Researcher: How does a small binder hold a surface where greasy leucine and phenylalanine side chains lie among charged ones? That is the problem posed by this site on an exosome protein from a Thermoprotei archaeon.

Target sequence: MKRDAPIIVETFSHATEDIDKVKKAILALFPEEYHEKIKIEEEYVTGHWNNPIVILRVKIIGSLKDIFLKRFSHLLSNGDKDYLKRTLHLRLDNAKNLYLRIDKQAAYKGLIFLDERKDDVIKIKIPLVEKWSDKKRILEKLEKMGIVS

Starting minibinder, 65 residues: QAERFRARKGDGSDEWVRELLRAFGLRTDDEETLTLIRRALIRQPPSIPVAEARAIAERAVRADQ

Co-folded model of the target and the binder:
């Protein structure tokens, strides 16, 4: 059973980037008092042009899920919450995972902007853990989480 | 009663952001930070508490150190 399925936060650190700054962009999604508890996994791969890329990933489980969601909902603008609600059908897979992308450079500054680009973003996967969910129940859950309005 | 802030729109310059930062006692020379603060404030509702605008600017400036 996937009752405690993790929220996944993932981004790339390219060879031309300061990896510590990219890590700070991820950490900015969490309150400072939790930063030492955040384990950022690093996966080293070779990109399309034979360039090194580090995939940075955080698996958010347990009580950190509510802490992350509370901060995310607080920082997400009301305009972006409305946009997310109107485009929800484009962001859910069949397993009821919600996929979001945010501006990586803004995240480094402690700002959350939903972003439609395919690169230079932080990707966030939020499992909703609903077996019998229709659109109405999914929307109610997202409203309770504070990420749509 | 909380004082209200309204972002300036239609002006692509960051000068009003610099004025706002000065009013908040904040300073940055980083043009990217100014641009991101402008974008964040423009995305807010038409009017927000000044404390909220200050928090947005402060977080972005402090990331620069």
């Amino acid at each position: 059973m996937k009752r405690d399925a993790p929220i996944i936060v993932e981004t790339f650190s390219h060879a031309t980037e300061d990896i510590d700054k990219v890590k700070k962009a991820i950490l900015a999604l969490f309150p400072e008092e939790y930063h030492e508890k955040i384990k950022i996994e690093e996966e080293y791969v070779t990109g399309h042009w034979n360039n090194p890329i580090v995939i940075l990933r955080v698996k958010i489980i347990g009580s950190l899920k509510d802490i992350f969601l509370k901060r995310f909902s607080h920082l997400l603008s009301n305009g972006d919450k409305d946009y997310l609600k109107r485009t929800l059908h484009l962001r859910l897979d069949n397993a009821k995972n919600l996929y979001l992308r945010i501006d990586k450079q803004a995240a480094y500054k402690g700002l959350i902007f939903l972003d439609e680009r395919k690169d230079d973003v932080i990707k966030i996967k939020i499992p909703l853990v609903e077996k019998w969910s229709d659109k109405k129940r999914i929307l109610e859950k997202l409203e309770k989480m504070g990420i749509v309005s | 009663q909380a004082e209200r802030f309204r972002a300036r729109k239609g002006d692509g310059s960051d000068e009003w952001v610099r004025e706002l930062l000065r009013a908040f006692g904040l300073r940055t020379d980083d043009e990217e930070t100014l641009t991101l603060i402008r974008r964040a404030l423009i995305r807010q509702p038409p009017s927000i508490p000044v404390a909220e605008a200050r928090a947005i600017a402060e977080r972005a400036v402090r990331a620069d150190q």

Modeller: It has to cover nonpolar groups while accommodating nearby charges. The starting binder sets helices 2 and 3 against the target's L111 and F113, with target D80, D103 and K109 around them. Every structure and binding verdict here is computed, not measured. Each variant makes changes to the incumbent, the best binder so far, and is compared with it.

Researcher: What happens with R39V, A40N and Q65N?

Modeller: Binder R39 forms a salt bridge with target D103 and, like A40, lies against target F113. A40 also meets target L111, while Q65 has no lasting contact. The variant is predicted to bind worse, and has no reliable placement. Polar asparagine may suit that greasy patch poorly, though the changes cannot be separated.

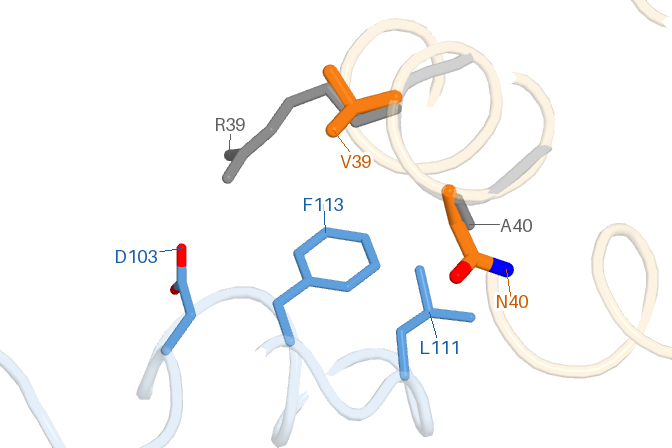
A40N and R39V are overlaid on the earlier pose near target D103, L111 and F113, with old side chains gray, new ones orange and target residues blue. Only one of the repeated predictions is pictured each time, with dashes for its possible hydrogen bonds; the text follows the consensus of the predictions, so the two can differ.

Researcher: And D30E, I56F and A63G?

Modeller: D30 pairs with target K109, I56 grazes target L111, and A63 rests against target Y108 and K109. The modelled interface deteriorates, leaving the binder's position uncertain. Glycine could loosen helix 3, or phenylalanine could crowd the interface.

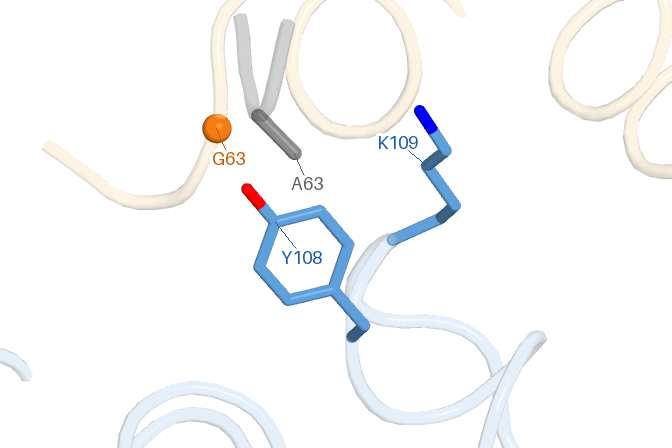
A63G is overlaid on the earlier pose beside target Y108 and K109.

Researcher: What do A23E and Q44E do?

Modeller: A23, in helix 1, is off the interface, and Q44, in helix 2, brushes target S77. Predicted binding is essentially unchanged, so the starting design stays. E44 sits more closely against S77 and hydrogen-bonds to the backbone of target N78, without evident benefit.

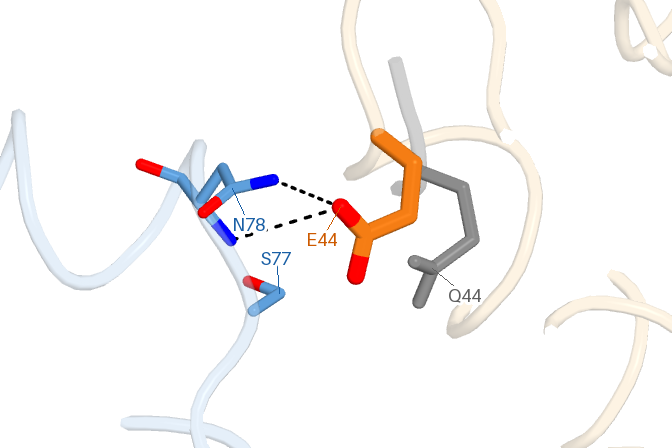
Q44E is shown with target S77 and N78.

Researcher: How about E32K with R43S?

Modeller: Both are in helix 2. E32 skims target Q105, while R43 makes a salt bridge with target D80 and lies on F113. This is a predicted loss, with no dependable pose. Serine has neither arginine's charge nor its reach, a plausible cause, although E32K also reverses a charge.

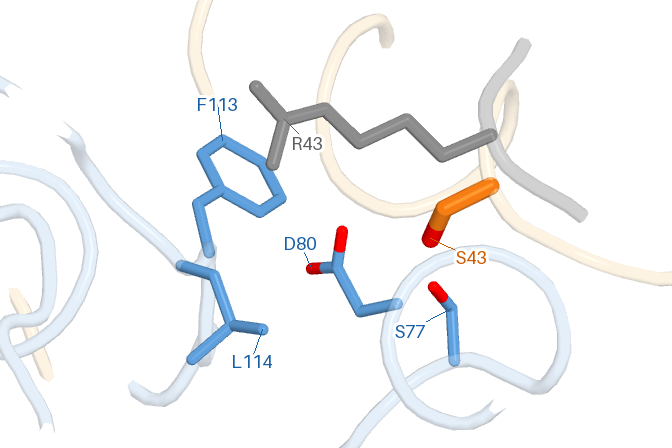
R43S is overlaid on the earlier pose among target S77, D80, F113 and L114.

Researcher: What comes of D30S and D64A?

Modeller: Both aspartates form salt bridges with target K109. The variant is about as good a predicted binder as the incumbent, which stays. S30 lets go of the lysine and A64 only grazes it, but the pose shifts and binder E32 pairs with it instead. That may compensate, even though binder T33 also loses its hydrogen bond to K109 and some nonpolar contact with target L111 and F113 goes.

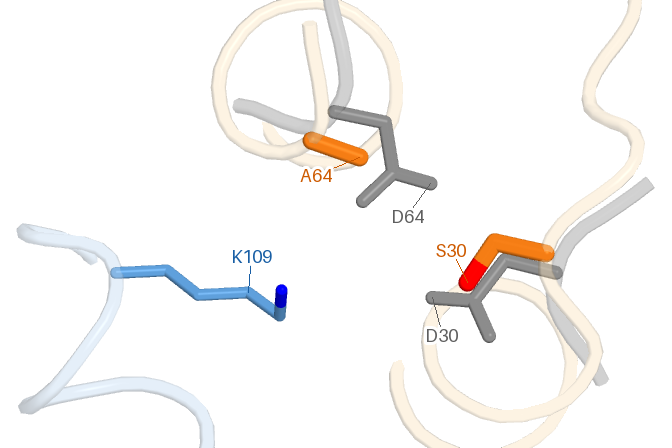
D64A and D30S are shown near target K109, with the old binder overlaid on the new pose.

Researcher: Consider L36E, R39E and A60L.

Modeller: L36, in helix 2, nestles against target A106, K109 and F113, and R39 pairs with target D103. A60, in helix 3, shares a backbone hydrogen bond with K109. The result is a poorer predicted binder that finds no settled position. The likely strains are a charge on nonpolar surface, an acid facing D103, and extra bulk where the backbones meet.

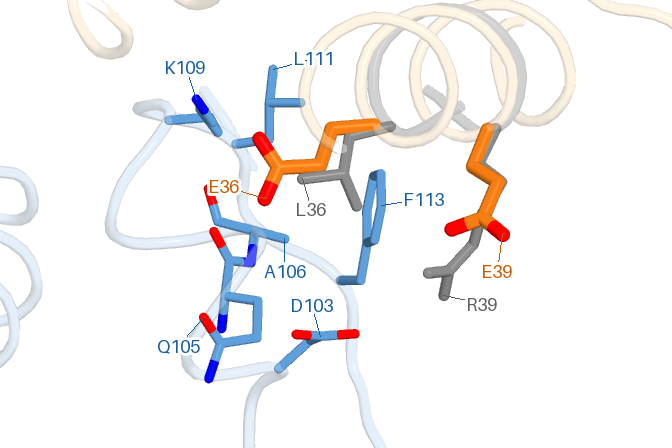
L36E and R39E are overlaid on the earlier pose near target D103, A106, K109 and F113.

Researcher: What about G12D, R39M and P45G?

Modeller: G12 is in a loop off the interface, R39 touches target D103 and F113, and loop residue P45 brushes target N78. The predicted gain is large, and this becomes the incumbent. M39 gives up the salt bridge but stays on F113, while D12 and G45 make no regular contact. Binder R43 adds a backbone hydrogen bond with target G79, and Q44 engages target S77 and N78. Methionine may suit the aromatic ring, and glycine may let the end of helix 2 settle, but neither is tested alone.

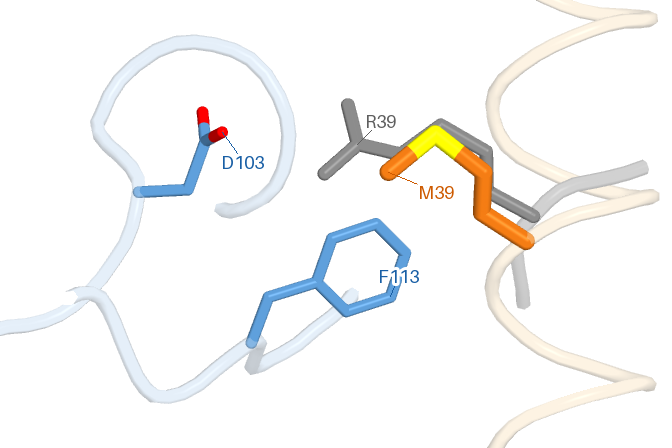
R39M is shown with target D103 and F113.

Researcher: How do L36W and R59I fare?

Modeller: L36 lies against target A106 and K109. R59, in helix 3, leans on target L75 and hydrogen-bonds to the backbone of target G110. The modelled interface deteriorates sharply, and no trustworthy pose emerges. Tryptophan may be too large for the space, and isoleucine's side chain cannot donate a hydrogen bond.

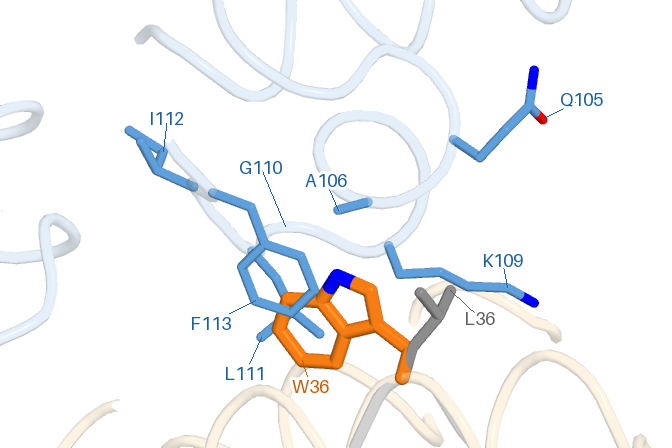
L36W is overlaid on the earlier pose among target A106, K109, L111 and F113.

Researcher: And A23E with Q44E, on this incumbent?

Modeller: A23 is still off the interface, but Q44 now lies against target S77 and bonds to the backbone of target N78. The pair gives a predicted gain and is kept. E44 holds the S77 contact and loses the hydrogen bond, so the contacts do not explain it. The same changes were neutral earlier, so their effect appears to depend on the surrounding sequence.

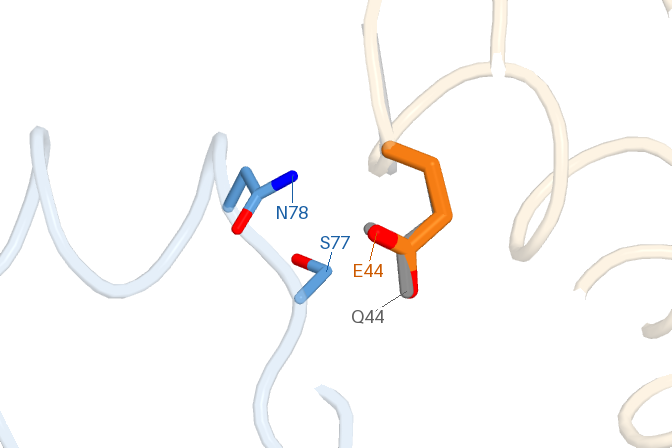
Q44E is shown beside target S77 and N78.

Researcher: What follows from R43E and E44D?

Modeller: R43 engages target G79, D80 and F113, and E44 touches target S77. The variant is predicted to bind far worse and cannot be placed with confidence. An acid at 43 would face D80 and probably be repelled, while the shorter aspartate might fall short of S77.

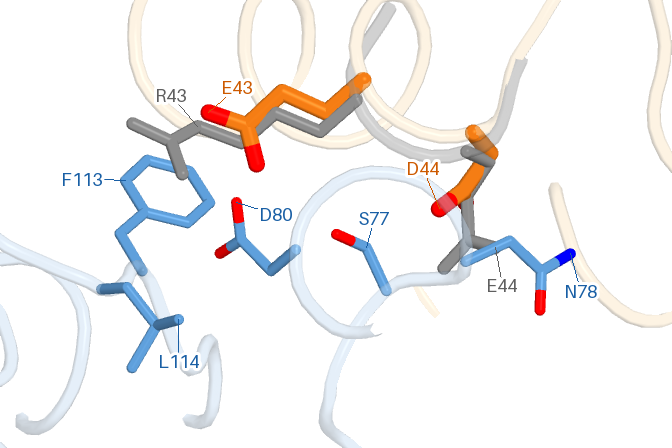
R43E and E44D are overlaid on the earlier pose near target S77, N78, D80 and F113.

Researcher: Take L36Y with A60F.

Modeller: L36 meets target A106 and K109, and A60 bonds to K109 backbone to backbone. This is a large predicted loss, with the docking unresolved. Either ring could prop the helices away from the target.

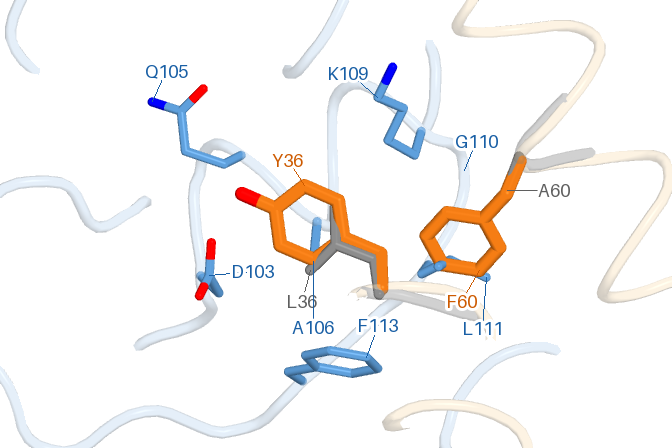
L36Y and A60F are overlaid on the earlier pose near target A106, K109, L111 and F113.

Researcher: And I37M with A60Y?

Modeller: I37, in helix 2, makes glancing contact with target L111, and A60 has its backbone bond to target K109. The variant is a much poorer predicted binder, without a credible pose. Leucine, phenylalanine and tyrosine at 60 have each accompanied a loss, which suggests little room there, though other changes always came along.

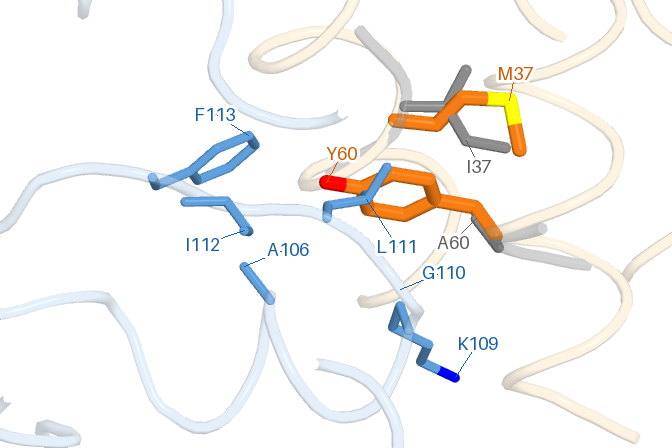
A60Y and I37M are overlaid on the earlier pose near target K109, G110 and L111.

Researcher: What do you see for A40F, R43E and D64K?

Modeller: A40 fits against target L111 and F113, R43 pairs with target D80, and D64 pairs with target K109. The modelled interface deteriorates greatly, and the arrangement is left in doubt. Both salt bridges would become like-charge encounters, and phenylalanine probably overfills alanine's space.

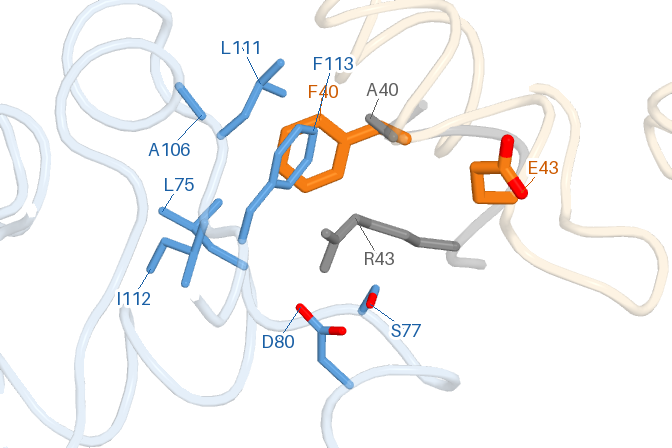
R43E and A40F are overlaid on the earlier pose near target D80, L111 and F113.

Researcher: How about E32M, L36K and I37W?

Modeller: E32 and I37 lightly touch target Q105 and L111 respectively, and L36 sits against target A106 and K109. A large predicted loss follows, with no firm placement. Lysine at 36 would bring positive charge beside K109, and tryptophan adds considerable bulk. Every charged or aromatic replacement for L36 has come in a losing variant, consistent with a snug nonpolar site.

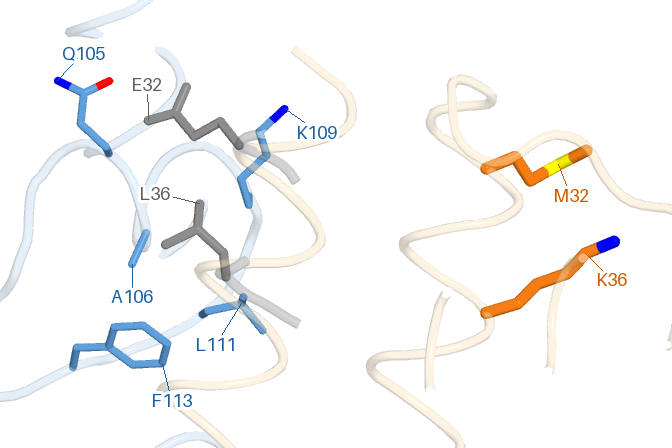
L36K and E32M are overlaid on the earlier pose near target Q105, A106 and K109.

Researcher: What happens with G10D and E52Q?

Modeller: Neither G10, in a loop, nor E52, in helix 3, keeps any contact with the target. The modelled interface improves, and both changes carry forward. The new residues are also off the interface, so contacts offer no explanation. An effect on the binder's own fold is possible.

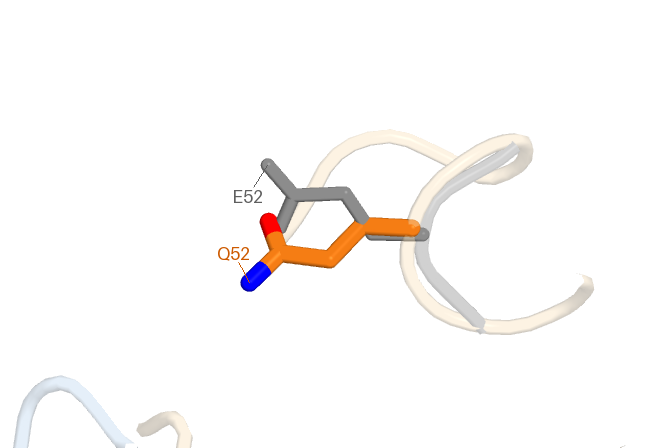
E52Q is shown, with no target residue close enough to draw.

Researcher: And D14N with I42Q?

Modeller: D14, in helix 1, and I42, in helix 2, have no persistent target partner. Predicted binding holds roughly level, and the incumbent stays. Neither new amide engages the target.

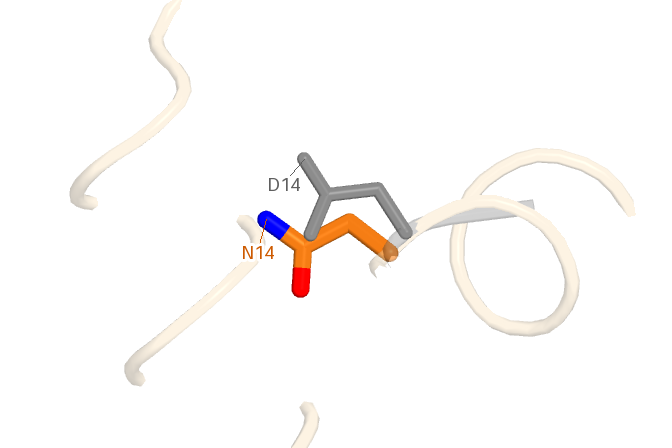
D14N is shown without target residues, as none is near enough.

Researcher: What about D14N with P46G?

Modeller: Like D14, P46 in the loop after helix 2 has no regular target contact. This is a better predicted binder and becomes the incumbent. N14 and G46 remain off the interface. Since D14N brought no gain alongside I42Q, added loop flexibility from glycine is a tempting explanation, but P46G is never tested alone.

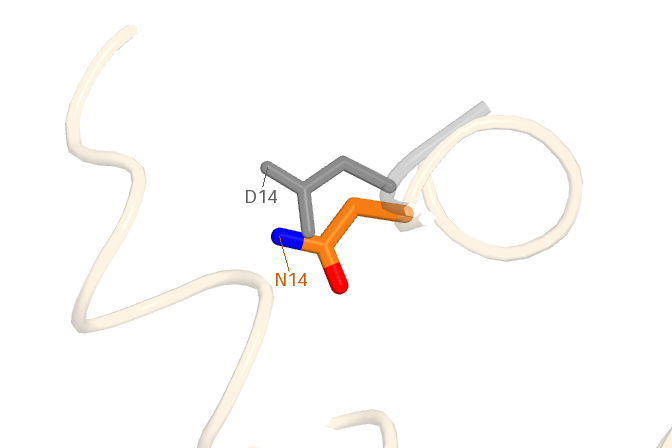
D14N is shown, with no target residue within drawing range.

Researcher: How do D30E and R43H turn out?

Modeller: D30 pairs with target K109. R43 now hydrogen-bonds with target S77, G79 and L114, besides pairing with D80 and lying on F113. The variant is predicted to bind much worse, and its pose is unreliable. Histidine is shorter and mostly neutral, so it probably cannot sustain that network. D30E has appeared in an earlier loss too, and may share responsibility.

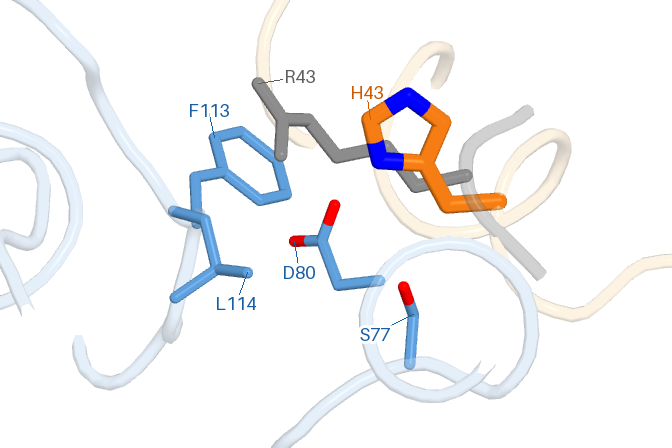
R43H is shown with target S77, D80, F113 and L114.

Researcher: Which design is best overall?

Modeller: The incumbent, carrying G10D, G12D, D14N, A23E, R39M, Q44E, P45G, P46G and E52Q. It is a far better predicted binder than the start, with a confidently modelled interface.

Final sequence: QAERFRARKDDDSNEWVRELLREFGLRTDDEETLTLIRMALIREGGSIPVAQARAIAERAVRADQ

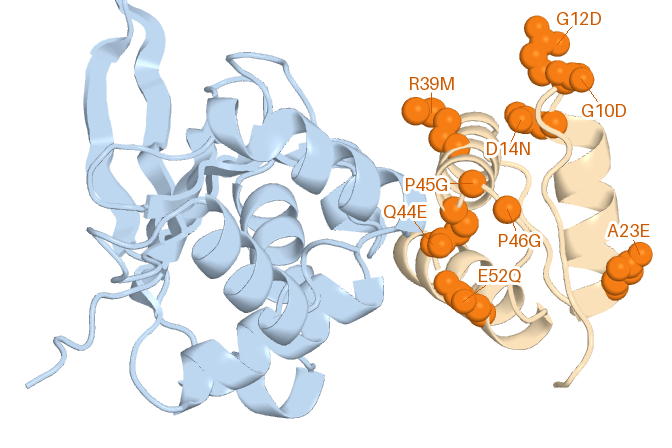
The final complex has the target in pale blue, the binder in pale orange and the side chains that differ from the start as orange spheres.

Researcher: So what does this target want from a binder?

Modeller: The predictions favor a compact nonpolar face on helix 2, with L36, M39 and A40 covering target F113 and its neighbours A106 and L111. A salt bridge to target D103 appears dispensable. At 43 they favor arginine, long enough to lie on F113 and pair with D80, with E44 meeting target S77 and N78.

On helix 3, R59 reaches target L75 and G110, while small A60 and A63 sit close to target K109. That lysine seems to want an acidic partner. D30 and D64 serve, supported by T33's hydrogen bond, though E32 can stand in. Glycines at 45 and 46 accompany predicted gains.

The predictions argue against bulk at 40 and 60, charges or rings at 36, replacing R43, and like charges facing target D80 or K109. Since the changes always came in groups, these preferences remain inferences.